How does a protein grip a surface that is both oily and acidic? This site, on a DUF5640 domain-containing protein from Bacillota, sets hydrophobic side chains on beta strands beside loops rich in aspartate and glutamate. A binder, here a nanobody, has to cover the former without stranding the latter away from water. All structures and binding effects below are computed rather than measured, and may be mistaken.

The target: MTLATLLLALVGCGAGNIYGAWQAQAMDGLVFEFEKDGGFSVRQPDDPGNVLRGSYTLVGEAGIEILLEGGEERFSGTYAIASGELVLILSGERQYFSRYRG

The starting nanobody, and first lead: QVQLQESGGGLVQPGGSLRLSCAASGDISGYVSIGWYRQAPGHQRELVAVKSVLRSTKYTESVKGRFTISRDNARKMVYLQMNSLKPEDTAVYYCNAVLLRRRGGSAVEEDYWGQGTQVTVSS

Predicted structure:
């Protein structure tokens, strides 16, 4: 995952760009949602009433931490947004997302 | 409250295929991970394939490219498609789910296992 760091150097992306819903290109198309108040959720698009909730915190210029409600593991990493795509590196694993429009 | 029941095991020749199913009953909302483990006689239970909400799908090395995990949330089913089976795949296969639940206002992790289904690969 080394040279994805060079792509993350597109540092013009601010925290305001992460808000809203994003669909993973992997993980069966899970939808992550980041609320302005720090709320975080995960859902399957084909079972939208089954929502797993938690919180997130933005750290520095590109850091992010996610904690699921009741979960023991804090998922830490970085994010970058460019051209309507979100790249998350959480606990060392890179995942790609696009804006979720339903 | 949650119960997991495996099916689809059996006897198959080397090179053959099987599809395991795991039916979930009860409320399985809030899963953190769900997948398959196996245990051969004289060995410890090992991960086969696991889907997680914040991590990539994980397969043990010996099954990569041959096994595929999938799920059908509407039917509350998890599947393991097993292709190119080898005698070394002989084991009892178990379905597992880890859920985050709210109990009395607190969120807790709950770990559920099925009873297992035998897969035997022999000529």
């Amino acid at each position: 995952m080394t040279l994805a760091t060079l792509l993350l150097a597109l540092v013009g992306c601010g925290a305001g760009n992460i808000y809203g819903a994003w669909q993973a290109q992997a993980m069966d198309g899970l939808v992550f949602e980041f609320e302005k108040d720090g709320g975080f959720s995960v859902r399957q698009p084909d079972d939208p009433g089954n929502v797993l909730r938690g919180s997130y915190t933005l750290v520095g210029e590109a850091g992010i931490e996610i904690l699921l409600e009741g979960g023991e593991e804090r998922f830490s990493g970085t994010y970058a947004i460019a051209s309507g795509e979100l790249v998350l590196i959480l606990s060392g694993e890179r995942q790609y997302f696009s804006r979720y429009r339903g | 409250q949650v119960q997991l029941q495996e099916s689809g095991g059996g006897l198959v020749q080397p090179g053959g295929s099987l599809r395991l199913s795991c039916a979930a009953s009860g409320d399985i909302s809030g899963y953190v991970s769900i997948g398959w483990y196996r245990q051969a006689p004289g060995h410890q239970r090992e991960l086969v394939a696991v889907k997680s909400v914040l991590r990539s799908t994980k397969y043990t090395e010996s099954v990569k490219g041959r096994f595929t995990i999938s799920r059908d949330n509407a039917r509350k089913m998890v599947y393991l498609q097993m292709n190119s089976l080898k005698p070394e795949d002989t084991a009892v296969y178990y379905c597992n789910a880890v859920l985050l639940r709210r109990r009395g206002g607190s969120a807790v992790e709950e770990d559920y296992w099925g009873q297992g289904t035998q897969v035997t690969v022999s000529s």

Residues are numbered sequentially along each chain, without an antibody numbering scheme.

The nanobody's Arg55, in CDR2, forms a salt bridge with target Glu73 and rests against Phe75. How does R55H affect the predicted favourability of binding? It goes down, and the mutant cannot be placed on the target with confidence. Histidine is shorter and mostly uncharged, so it probably cannot keep the salt bridge.

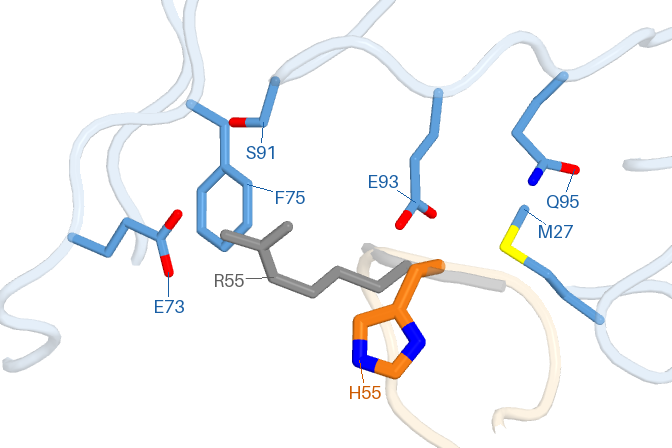
R55H laid onto the lead's pose near Glu73 and Phe75, with the old side chain gray, the new one orange and target residues blue. Each close-up shows one of several predicted models, with close polar atoms joined by dashes; the text follows the consensus of the predictions, so the two can differ.

Next in CDR2, Ser56 hydrogen bonds to target Glu93 and Gln95, reaching Glu93 through its backbone too. Which is expected to bind more tightly, the S56H mutant or the current lead? The lead. The mutant's position is uncertain, perhaps because an imidazole ring is too bulky to sit where the small hydroxyl does.

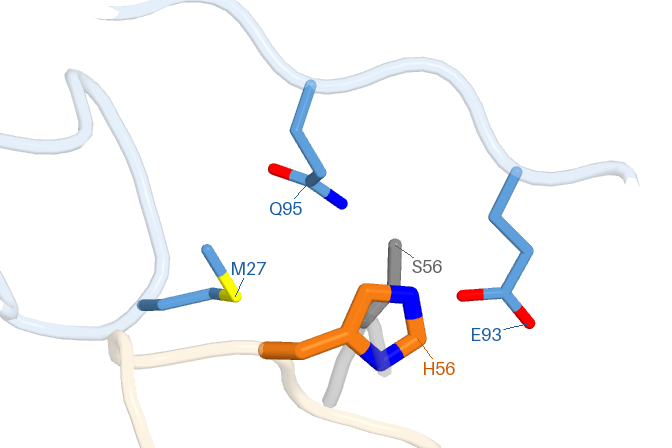
S56H laid onto the lead's pose, with target Met27, Glu93 and Gln95.

In CDR1, Tyr31 hydrogen bonds to target Gln44. Would you expect Y31Q to help the nanobody engage? No, it should hinder engagement, and no reliable binding geometry emerges. Glutamine can also hydrogen bond, so the missing ingredient may be the ring's reach or rigidity.

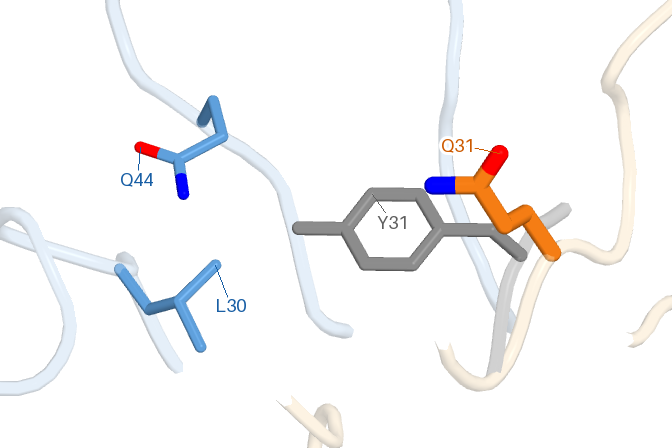
Y31Q beside target Leu30 and Gln44.

R55Y puts a phenol in place of the arginine that meets target Glu73 and Phe75. Is that a predicted gain, a loss or neutral? A loss, with no dependable model of the complex. Tyrosine could in principle stack against Phe75, but it offers Glu73 no positive charge.

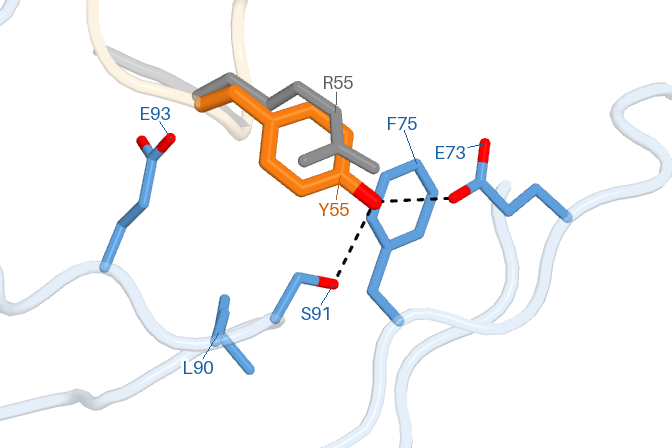
R55Y with target Glu73, Phe75 and Glu93.

Leu54 of CDR2 nestles among target Phe32, Phe40, Leu68 and Phe75. What does L54F do to the computed favourability of binding? It lowers it, and the mutant finds no convincing seat. Although the pocket is largely aromatic, a broad, rigid ring may not fit between its walls.

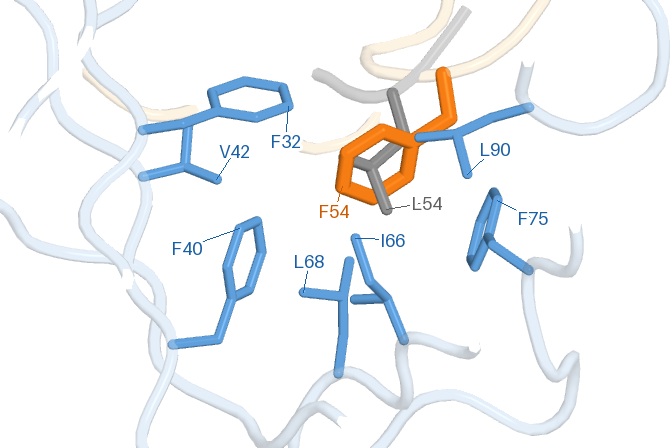
L54F among target Phe32, Phe40, Leu68 and Phe75.

G30D/Y31F/L100V alters Gly30, whose backbone hydrogen bonds to target Asn50; Tyr31, the partner of Gln44; and CDR3's Leu100, which lies against Leu52, Leu68, Gly70 and Gly71. Is mutant or lead predicted to hold more tightly? The lead, with the mutant's placement in doubt. Adding an acid near an acidic surface, removing a hydroxyl and shortening a hydrophobic side chain could each cost something, and their effects cannot be separated.

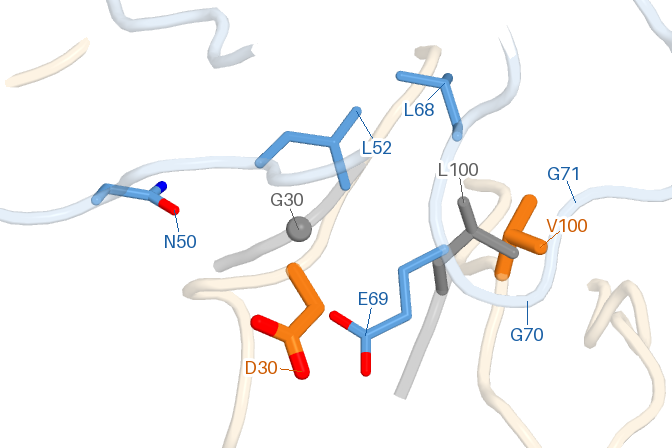
L100V and G30D laid onto the lead's pose, near target Asn50, Leu52 and Leu68.

Glu109, in CDR3, only grazes target Gly70, Gly71 and Glu72. Should E109S help engagement? No, it is predicted to hinder it, leaving no trustworthy pose. The contacts do not explain this, since removing an acid near Glu72 looks harmless.

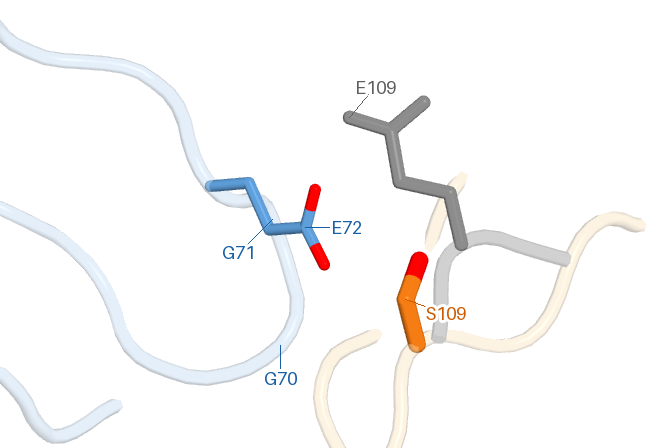
E109S beside target Gly70, Gly71 and Glu72.

L54T/R55F/E109S changes the leucine in the target's phenylalanine pocket, the arginine paired with Glu73 and the glutamate at the edge of the site. Gain, loss or neutral? A predicted loss, without a well-defined complex. Threonine probably underfills the pocket and phenylalanine cannot form a salt bridge, but E109S is unfavourable alone, so neither can be singled out.

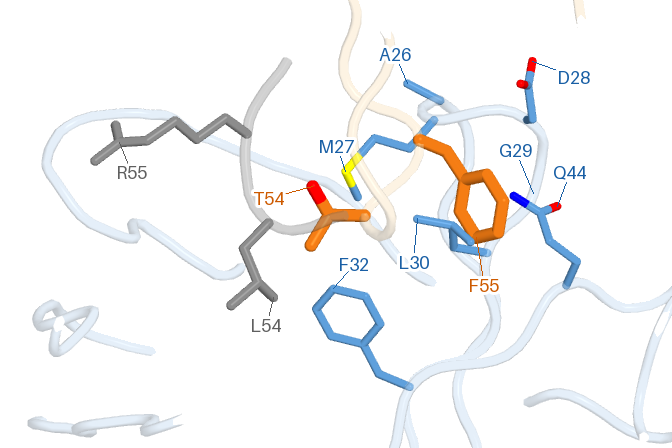
L54T and R55F laid onto the lead's pose, with target Met27, Asp28, Leu30 and Phe32.

R55N sets a small amide where arginine reaches target Glu73 and Phe75. How does the modelled favourability of binding respond? It falls, and where the mutant sits is unclear. Histidine, tyrosine and asparagine all lack arginine's combination of length and positive charge, which suggests that this is what the position needs.

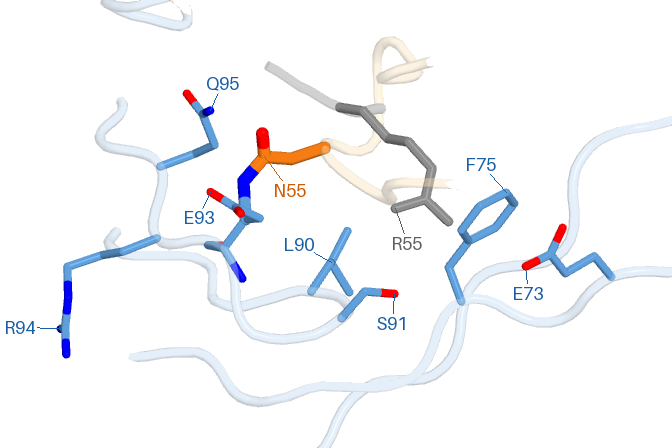
R55N with target Glu73, Phe75 and Glu93.

S52P/S56R/R102P replaces CDR2's Ser52, in slight contact with target Met27 and Leu30; Ser56, bonded to Glu93 and Gln95; and CDR3's Arg102, salt-bridged to Glu69. Which is expected to bind better, mutant or lead? The lead; the mutant has no settled orientation. Prolines may distort both loops, Glu69 loses its counter-charge, and arginine may crowd position 56, though no single cause is isolated.

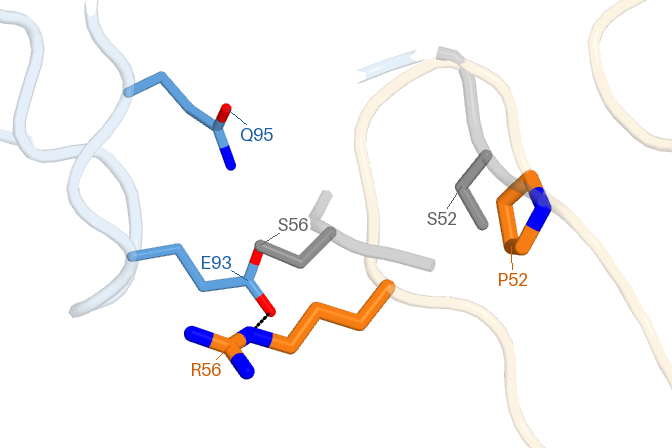
S56R and S52P, with target Glu93 and Gln95.

L100G removes the CDR3 side chain that covers target Leu52, Leu68, Gly70 and Gly71. Would you expect it to help? No, engagement should suffer, and the modelled complex is unreliable. Glycine probably leaves the target's leucines uncovered while making the loop floppier.

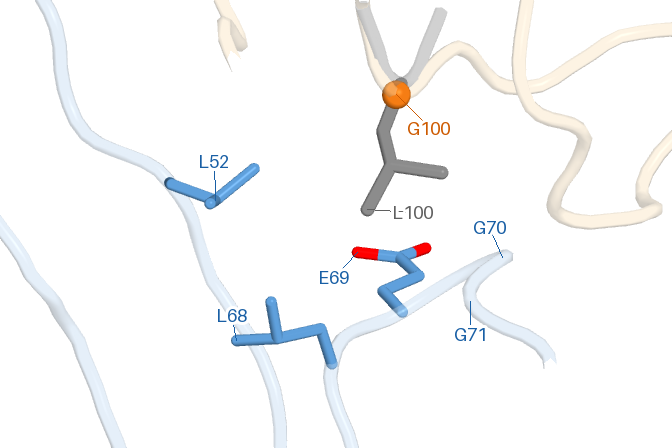
L100G laid onto the lead's pose, by target Leu52, Leu68 and Gly70.

L54N swaps the leucine amid target Phe32, Phe40, Leu68 and Phe75 for an amide of similar shape. Is the prediction a gain, a loss or neutral? A loss, with no credible placement. A buried amide gives up its water, and these side chains offer little to bond with in return.

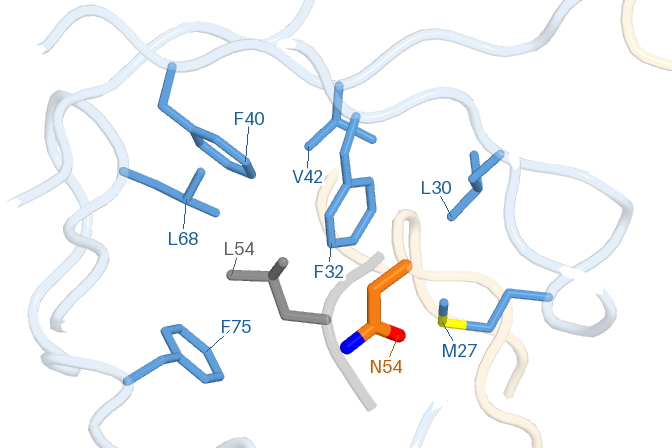
L54N laid onto the lead's pose, among target Phe32, Phe40, Leu68 and Phe75.

S29L/Y31I/S52Y changes CDR1's Ser29, which touches target Asn50, along with Tyr31, bonded to Gln44, and Ser52, which brushes Met27 and Leu30. How is the computed favourability of binding affected? It drops, and the arrangement of the complex is uncertain. Losing the ring at 31 or adding bulk at 52 might be responsible, but the mutations are not tested apart.

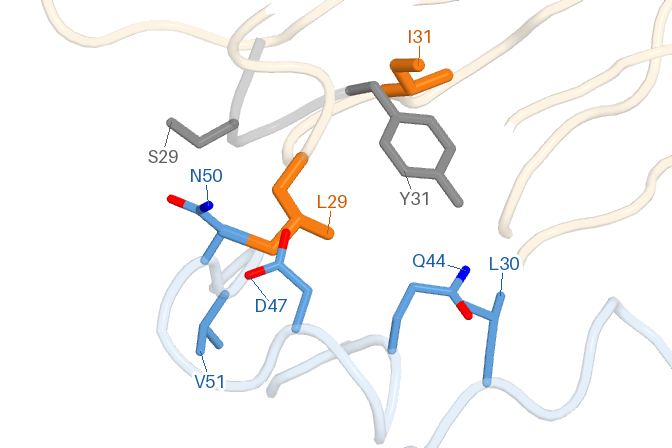
S29L and Y31I near target Gln44, Asp47 and Asn50.

L54M puts an unbranched thioether in place of the leucine surrounded by target Phe32, Phe40, Leu68 and Phe75. Which is predicted to bind more tightly, mutant or lead? The mutant, by a wide margin, and it becomes the current lead. Met54 keeps those neighbours and also reaches Ile66. The pocket seems to suit a side chain that is nonpolar, unlike asparagine, yet slender and flexible, unlike phenylalanine.

Contacts shift elsewhere too. The nanobody's framework Arg71 gains a salt bridge to target Asp28 and a hydrogen bond to Gln44, while its Tyr31 and Asn73 let go of Gln44. That particular Tyr31 bond therefore appears dispensable.

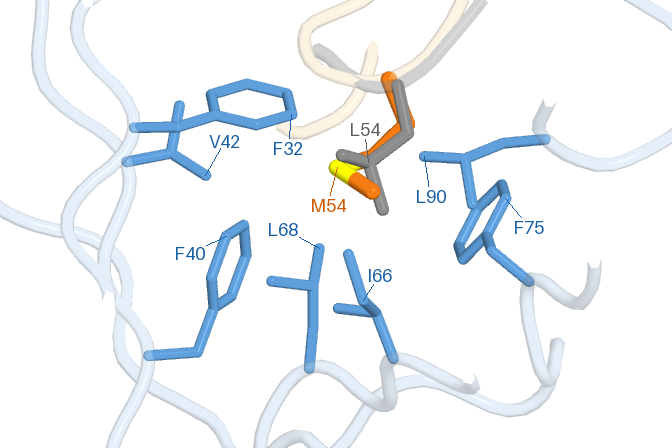
L54M among target Phe32, Phe40, Ile66, Leu68 and Phe75.

In the current lead, Ala107 of CDR3 rests against target Gly70. Would you expect A107L to help? No, predicted engagement is about the same, and the lead is kept. Leu107 touches Glu69 instead, while the nanobody's Arg71 loses Asp28 and Gln44 and its Leu100 loses Leu68. The extra bulk seems to trade contacts without net benefit.

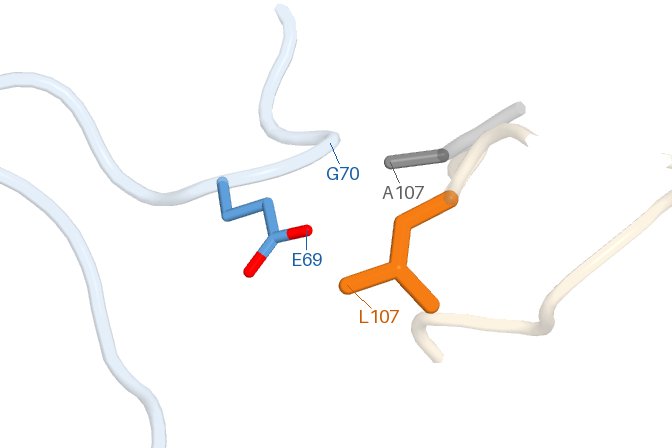
A107L beside target Glu69 and Gly70.

The nanobody's Leu100 now lies against target Leu68 and Gly70. Is its isomer, L100I, a gain, a loss or neutral? A predicted gain, and the mutation joins L54M in the current lead. Ile100 touches Leu52 and Gly70. The nanobody's Val53 picks up target Val42, and its Glu109 forms a backbone-to-backbone hydrogen bond with Gly70, although the Arg71 bridge to Asp28 and the Ala107 contact with Gly70 disappear. Branching nearer the backbone may steady CDR3 while keeping the bulk that glycine, and to a lesser degree valine, gives up.

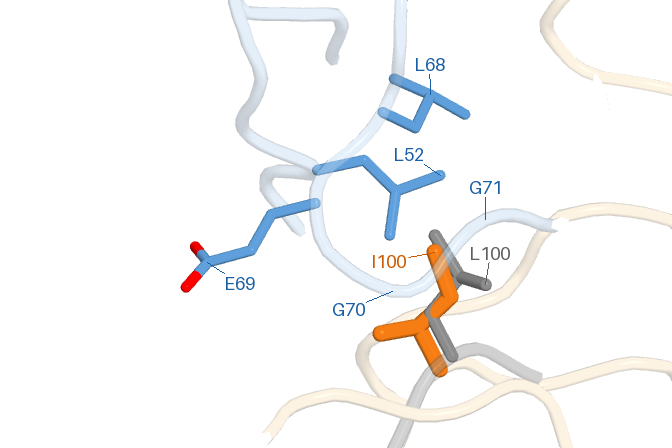
L100I with target Leu52, Leu68 and Gly70.

Val108, in CDR3, makes only glancing contact with target Gly70. What does V108T do to the predicted favourability of binding? It is essentially unaffected, so the lead stands. Thr108 is just as peripheral, and a hydroxyl in place of a methyl probably matters little where so little is buried.

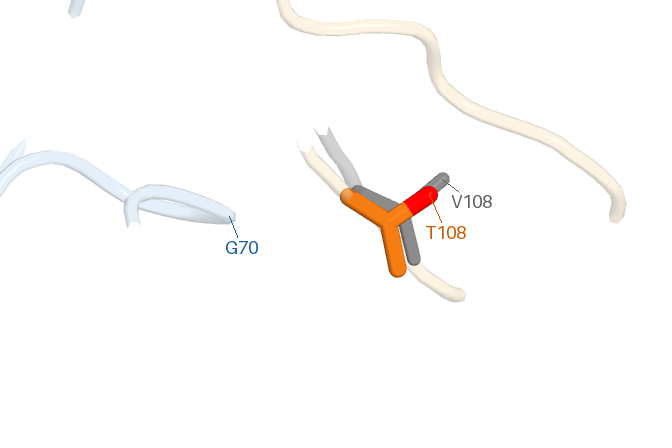
V108T beside target Gly70.

S29Y/V32L/V53M enlarges Ser29 and Val32 of CDR1, which now just skim target Asn50 and Leu52 respectively, and Val53 of CDR2, which contacts Leu30, Val42 and Leu52. Is mutant or lead expected to bind more tightly? The mutant, which becomes the current lead. Tyr29 lies across Gly49 and Asn50, Leu32 settles against Leu52, and Met53 adds Arg43 to valine's partners. The nanobody's Tyr31 now touches Asn50 and hydrogen bonds to it through the backbone. Met54 has Leu68 as a neighbour but loses Ile66, and Ile100 leaves Leu52. Larger side chains plausibly fill slack at the interface, but the credit belongs to the set.

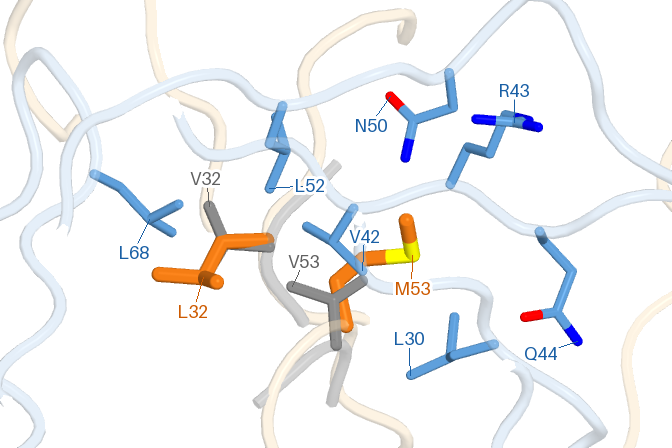
V53M and V32L with target Leu30, Val42, Arg43 and Leu52.

The best design overall is thus S29Y/V32L/V53M/L54M/L100I. It is predicted to bind far better than the starting nanobody, and its interface is modelled with confidence.

Its sequence: QVQLQESGGGLVQPGGSLRLSCAASGDIYGYLSIGWYRQAPGHQRELVAVKSMMRSTKYTESVKGRFTISRDNARKMVYLQMNSLKPEDTAVYYCNAVLIRRRGGSAVEEDYWGQGTQVTVSS

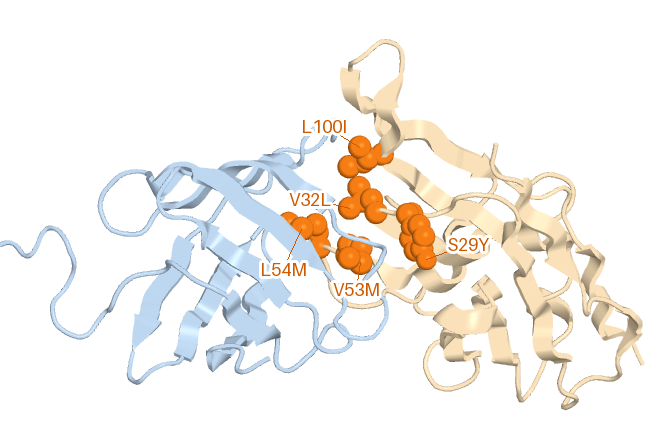
The final complex, with the target pale blue, the nanobody pale orange and side chains that differ from the start as orange spheres.

What, then, does this target want? At the centre, the predictions favour flexible hydrophobic side chains on CDR2, above all methionine at 54, in the pocket of target Phe32, Phe40, Leu68 and Phe75. Isoleucine suits position 100, over Leu68 and Gly70. Met53 over target Leu30, Val42 and Leu52, Leu32 against Leu52, and Tyr29 along Gly49 and Asn50 are favoured as a group.

Around this core, the modelled binder answers acids with bases: its Lys51 pairs with target Asp28, Arg55 with Glu73, Arg71 with Asp47 and Arg102 with Glu69. Of these, only Arg55 is probed alone, and every replacement is predicted to weaken binding. The predictions also favour keeping the small Ser56 for target Glu93 and Gln95, Tyr31 for Asp47 and Asn50, and Glu109, whose backbone meets Gly70, despite its like charge near Glu72.

They argue against a rigid ring or a polar group at 54, a neutral residue at 55, bulk at 56 and glycine at 100. The mutations tried at 107 and 108, on the rim, make little predicted difference.